The surface this nanobody covered was a mostly helical patch, where alanines and larger aliphatic side chains lay among polar and charged ones. It belonged to an integration host factor-like helix-two turn-helix domain-containing protein from Collinsella.

Target sequence: MPLPKRTSEQRQLDLAAAAAVRQARKNIKRDLKEGRIDLEHAIALPVMRRVRVRDLIRALPGVGEVATDEVMTRLSIAENRRVQGLGANQLAGLLEWWDGRQKK

Starting nanobody: QVQLVETGGGLVQAGGSLRLSCATSGFINGIYEMGWYRQAPGKERELVASIPRYLPTKYADSVKGRFTISRDNAKNTISLEMNSLKPDDTAVYYCNIRYLDRSGRSNWGQGTQVTVSS

Backbone model:
């Protein structure tokens, strides 16, 4: 009986993507900071699934540690939570928070 | 409203080459990716090549080394250089825009026929 092996797609992601994933995340965070992509689009990108929610929020224009702590506490988002672990209500609340903040 | 127009299809002998081009006829607002798909008779439409927004270019295994996708960002066009064509490459080739939002919206061209004779 043959040993289990990784799928071809999974292996290709692991081998080719490590450096590319790191660079993609840097570029997405930079685009967030510069206002070229909004939070809703950035948070939906598959490469962001394992990024810490804290780091993503901190990348937003004009958002520092205090505002990050406040929104994460208000939405009951654990300090170490990754994007893939956000519940639907937490995601909706985060997007509403950001929309409200931009209108001021 | 964006319209996609494919050109460059036709009939070619096996081993030959073709270059497909896809031009947009309107302003594209938002974050998006473009790519080439194909559909042979009786088969599902499949990805041939794409240029993801933040990730490296992606090719179907069946075309790696033979096809090259390229993009002209100034003109919002993409091209597919197809070399060493095989009868199995016979299909209608479609250009696609996929928006990077939660809806997953896509916009498709009308397609261009590529026929590879043996």

Every structure and effect described here was predicted by computer and judged at the interface, with nothing measured. Residues are numbered sequentially along each chain, without an antibody scheme.

At the outset, the binder's CDR2 loop set Tyr54 against target Ala24, Asn27, Ile28, Ile37 and Leu45, with a hydrogen bond to Asp31, while binder Pro56 rested on target Ala20.

The first design, L100N/D101Y/R102I in CDR3, ranked level with the start, which remained the parent sequence. Binder position 100 let go of target Leu45, and position 102 exchanged target Glu40 and Leu91 for Ala44. Where Asp101 had grazed target His41, Tyr101 lay against Ala44 and Pro46. Gains and losses may have cancelled.

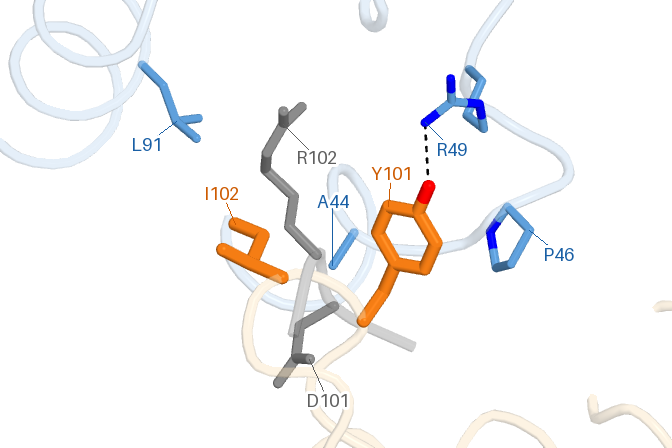
D101Y and R102I near target Ala44, Pro46 and Leu91, with old side chains gray, new ones orange and target residues blue. These views use one predicted model apiece and draw its polar contacts as dashes; the text follows the consensus of the predictions, so the two can differ.

Y32L/L55F ranked better and became the parent sequence. Binder Leu55 had only brushed target Ala20 and Ala24, whereas Phe55 settled onto both, plus Val21 and Val47. Alanines leave room for a broad ring, a plausible source of the gain. However, the binder's new Leu32 also skimmed target Leu45, so the credit could not be separated. Elsewhere, binder Arg53 gained a salt bridge to target Asp31, and Leu100 took over from Tyr54 against target Ile37.

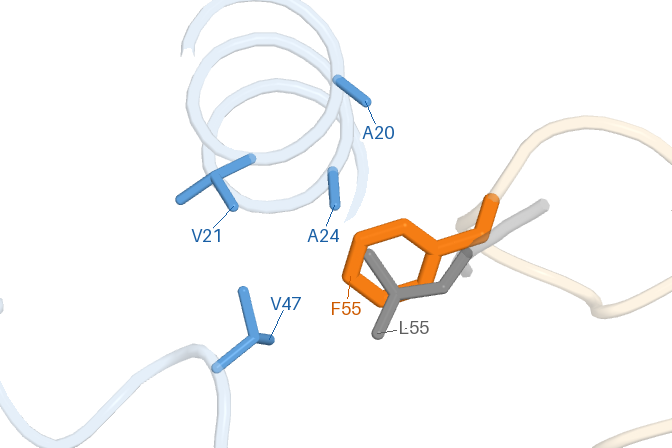
L55F beside target Ala20, Val21, Ala24 and Val47.

The predicted effect of Y54L was strongly negative, and the binder could no longer be placed reliably. Leucine offers neither the ring that had lain on target Ala24, Asn27, Ile28 and Leu45 nor a hydroxyl for Asp31, and either loss could have mattered.

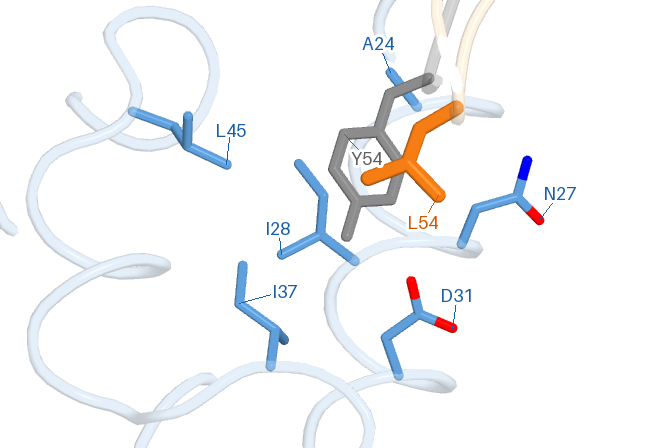
Y54L on the parent's pose, among target Ala24, Ile28 and Asp31.

R98E/R102Y made no appreciable difference and was not kept. The binder shifted, and position 102 traded a salt bridge with target Glu40 for packing against His41 and Ala44, perhaps an even exchange. Binder position 98 had no lasting contact before or after.

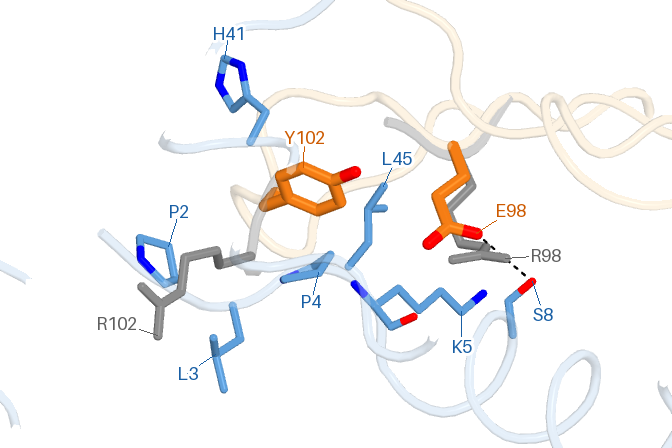
R98E and R102Y with target Lys5, His41 and Leu45.

L32D/P52I/F55M ranked worse. Binder Met55 held target Val47 but lost Ala20, Val21 and Ala24, suggesting that a flexible chain covered this patch less well than a ring. The binder also lost its Arg53 salt bridge, and its Asp32 brought a charge near target Leu45. Position 52 stayed out of steady contact.

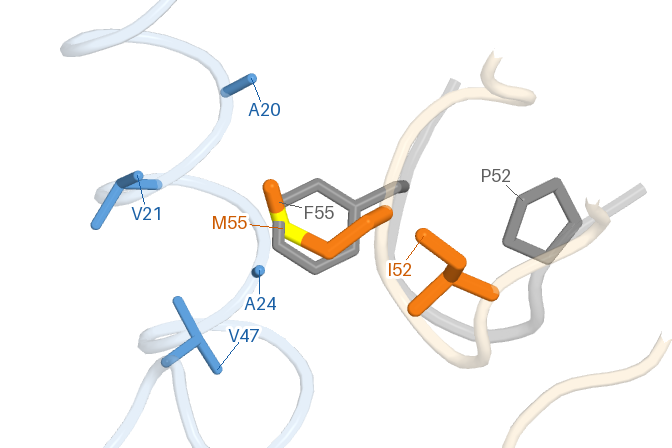
F55M and P52I with target Ala20, Val21, Ala24 and Val47.

Y54P/L100F/D101S fell far below the parent sequence and had no dependable pose. Proline removed the tyrosine's ring and its hydrogen bond to target Asp31, and may have bent CDR2. The other changes, at positions that had met target Ile37 and His41, could also have contributed.

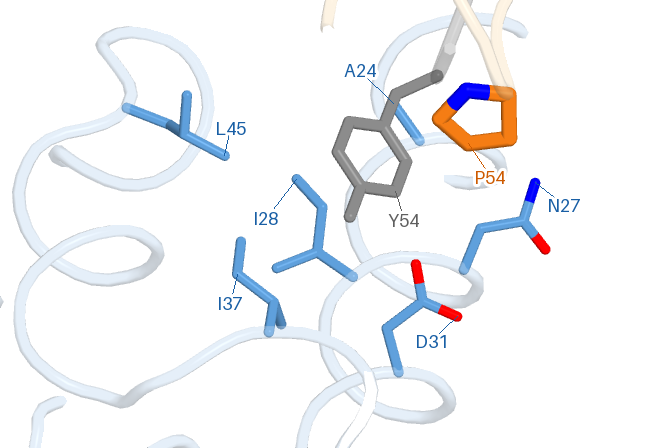
Y54P on the parent's pose, near target Asn27, Ile28 and Asp31.

F55D had a large negative predicted effect, leaving the binder's placement uncertain. The phenylalanine had covered target Ala20, Val21, Ala24 and Val47, nonpolar side chains that would offer a carboxylate nothing in return for shedding its water.

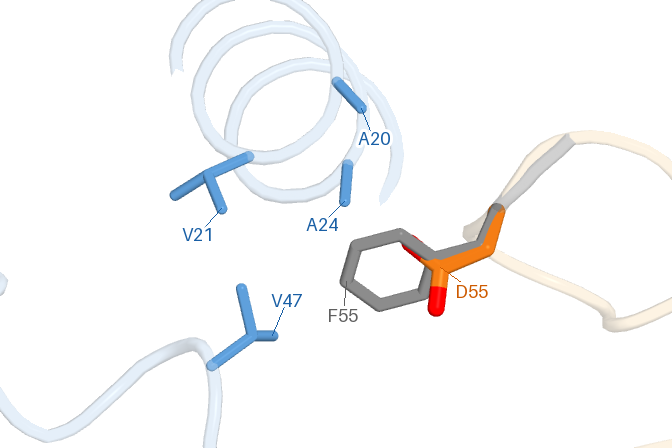
F55D on the parent's pose, facing target Ala20, Val21, Ala24 and Val47.

Y54F/P56L/L100F ranked far worse, and no convincing complex emerged. Phe54 kept the ring but lacked the hydroxyl for target Asp31. That hinted at an important hydrogen bond, although the binder residues lying on target Ala20 and Ile37 had changed too.

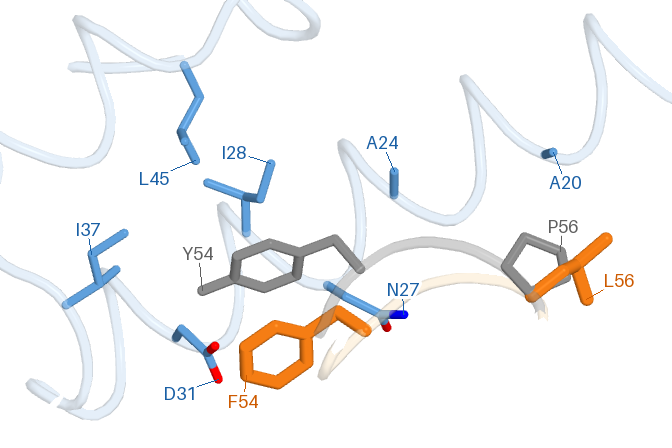
Y54F and P56L on the parent's pose, with target Ala20, Ala24 and Asp31.

With Y54M, the ranking dropped steeply and the pose became unreliable. Methionine is hydrophobic and adaptable, but apparently could not replace a flat ring that both covered the target helix and hydrogen-bonded to its Asp31.

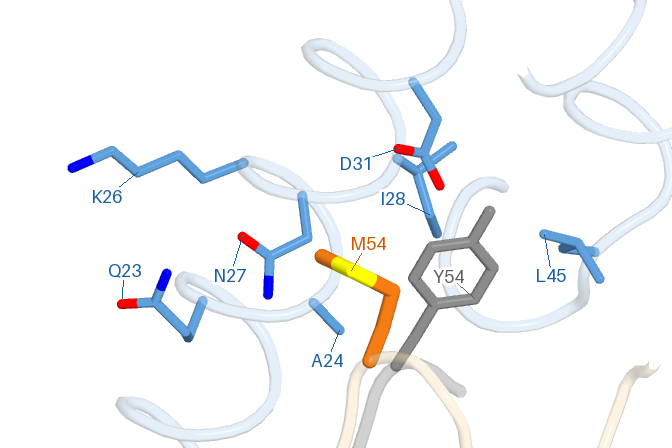
Y54M on the parent's pose, beside target Ala24, Asn27 and Asp31.

The predicted effect of R98E/R102Y/S106E was positive, and all three changes were carried forward. Binder position 102 gave up its salt bridge to target Glu40 for a light touch on Leu45 and Pro46, while positions 98 and 106 made no steady contact. Since R98E/R102Y had been neutral, S106E made the difference in this combination. The contacts did not explain why, though longer-range attraction to the target's many basic residues was possible.

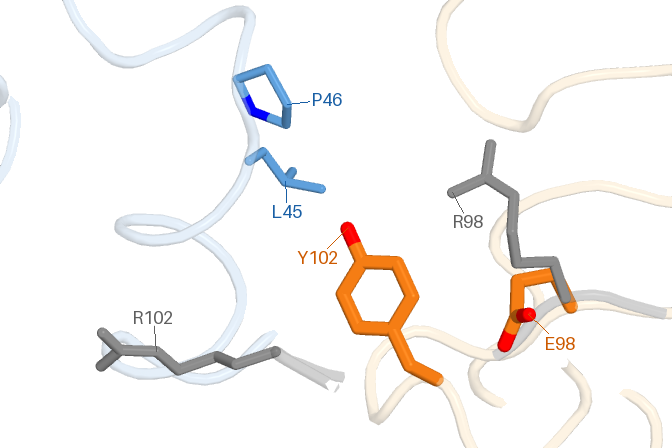
R102Y and R98E with target Leu45 and Pro46.

R53Y ranked far worse than this new parent sequence, with no trustworthy placement. Binder Arg53 had formed a salt bridge with target Asp31 and a hydrogen bond to the backbone of Arg36. Uncharged tyrosine cannot make that salt bridge, a likely reason for the drop.

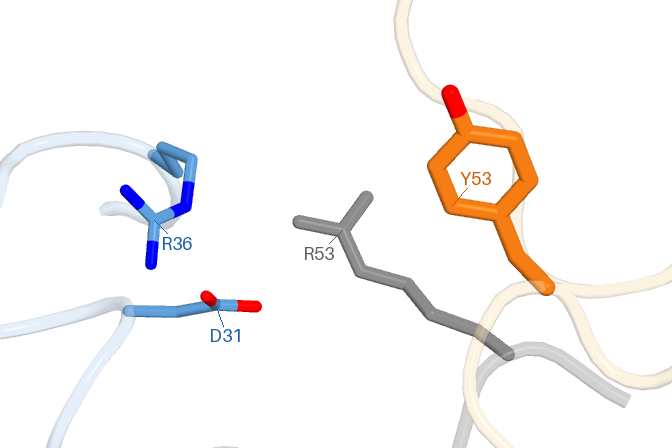
R53Y on the parent's pose, near target Asp31 and Arg36.

For Y54D/F55L, the predicted effect was sharply negative and the pose unresolved. In the old arrangement, binder Asp54 would have faced the like charge of target Asp31, while Leu55 would probably have covered less of the target's Ala20, Val21, Ala24 and Val47.

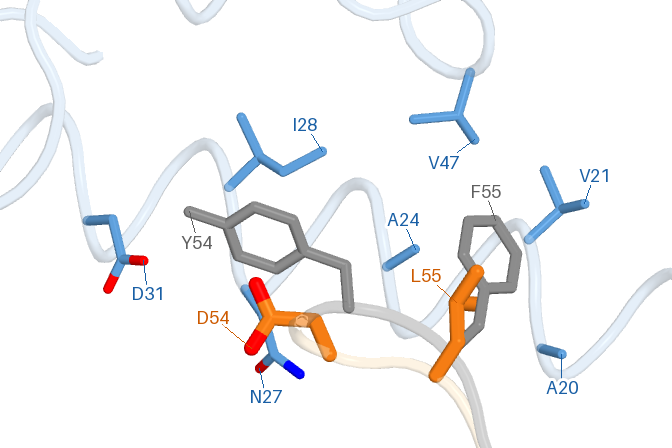
Y54D and F55L on the parent's pose, with target Ala24, Asp31 and Val47.

I31V, in CDR1, ranked better and joined the parent sequence. Neither side chain made steady contact with the target, so the effect was presumably indirect. The backbone of binder Asp101 gained a hydrogen bond to target His41, while Phe55 slipped off target Val21.

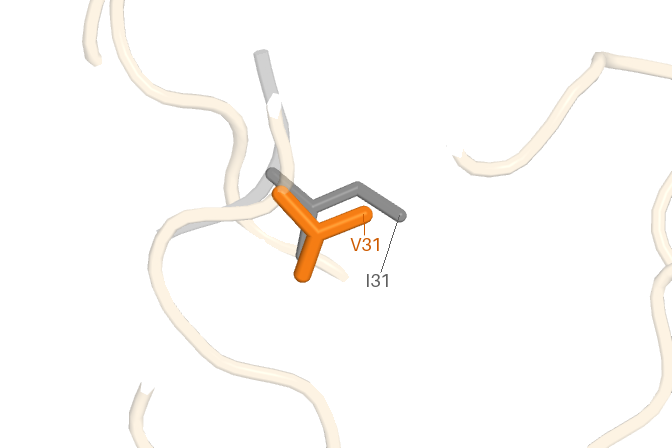
I31V, with no target residue close enough to draw.

R53L/Y54L/E98D ranked much worse and could not be positioned with confidence. It removed both the salt bridge and the hydrogen bond to target Asp31, and shortened binder Glu98, which by now paired with target Arg6. Y54L alone had been very damaging, so the cost of the others was unclear.

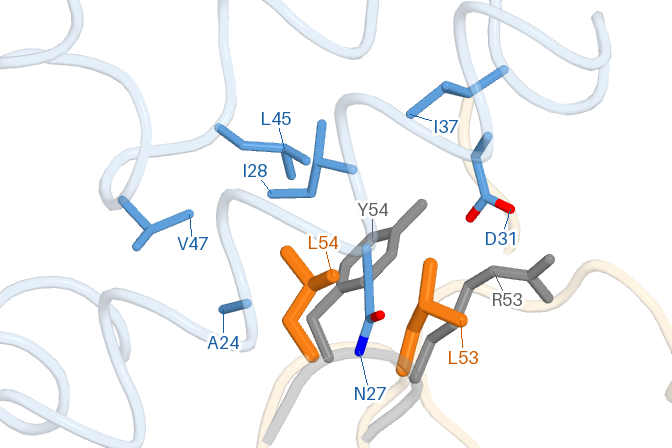
R53L and Y54L on the parent's pose, near target Ile28, Asp31 and Ile37.

L100H carried a heavily negative predicted effect. Binder Leu100 had nestled against target Ile37, but histidine merely grazed target His41. The pose moved, and binder Tyr102 lost its hydrogen bond to the His41 backbone. A polar ring seemed a poor partner for isoleucine.

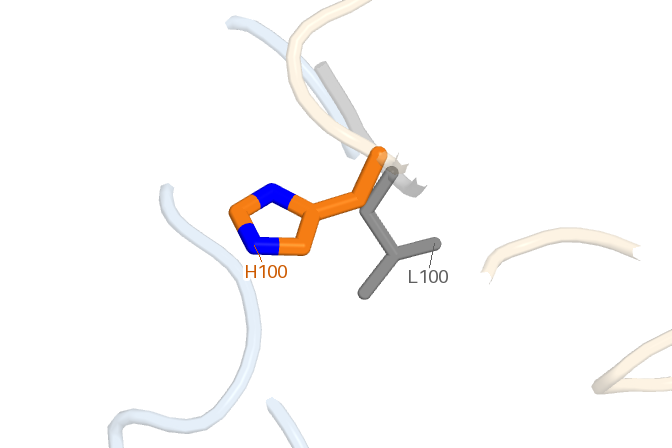
L100H, with the old binder overlaid on the new pose.

L100W also ranked far worse. Tryptophan kept the contact with target Ile37 and added His41, but binder Asp101 and Tyr102 lost their hydrogen bonds to that histidine, and Tyr102 its packing there. The bulky ring probably crowded out its neighbors.

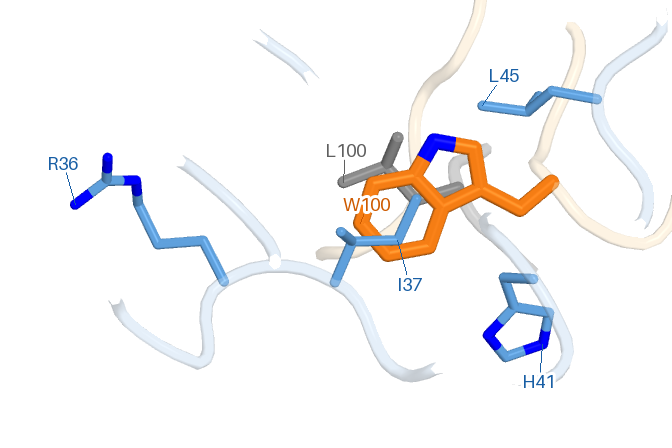
L100W among target Arg36, Ile37, His41 and Leu45.

R53S/Y54I/L100N landed far behind the parent sequence, without a credible pose. The binder's Arg53 and Tyr54 links to target Asp31 were gone, and a polar amide replaced the leucine on target Ile37. Any of these losses might have sufficed.

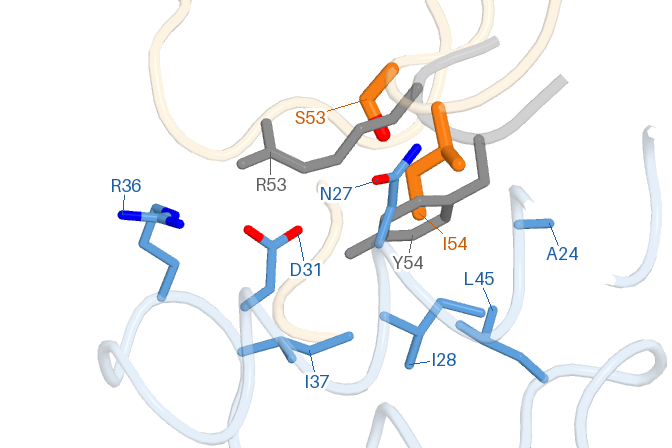
R53S and Y54I on the parent's pose, with target Ile28, Asp31 and Arg36.

The best design overall carried I31V/Y32L/L55F/R98E/R102Y/S106E. It ranked far better than the start, and its interface was predicted with confidence.

Final nanobody: QVQLVETGGGLVQAGGSLRLSCATSGFINGVLEMGWYRQAPGKERELVASIPRYFPTKYADSVKGRFTISRDNAKNTISLEMNSLKPDDTAVYYCNIEYLDYSGRENWGQGTQVTVSS

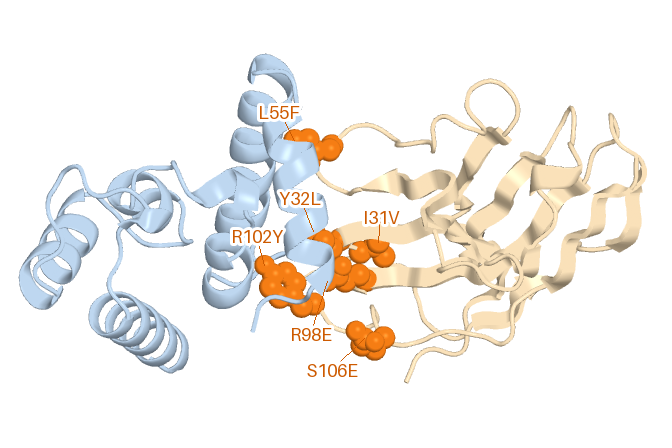
The final complex, with the target pale blue, the binder pale orange and changed side chains as orange spheres.

Against this target, the predictions favored a binder anchored by CDR2: a positive Arg53 for target Asp31, a Tyr54 that lay along the helix and hydrogen-bonded to the same aspartate, and an aromatic Phe55 over target Ala20, Ala24 and Val47. In CDR3 they favored a medium-sized aliphatic Leu100 on target Ile37, leaving room for binder Asp101 and Tyr102 to engage target His41. Binder Leu32 on target Leu45 and binder Glu98 opposite target Arg6 completed the interface, while the binder's Val31 and Glu106 helped without steady contact. The predictions argued against replacing Tyr54, giving up the arginine at 53, putting an acid at 55, or placing a polar or bulky ring at 100.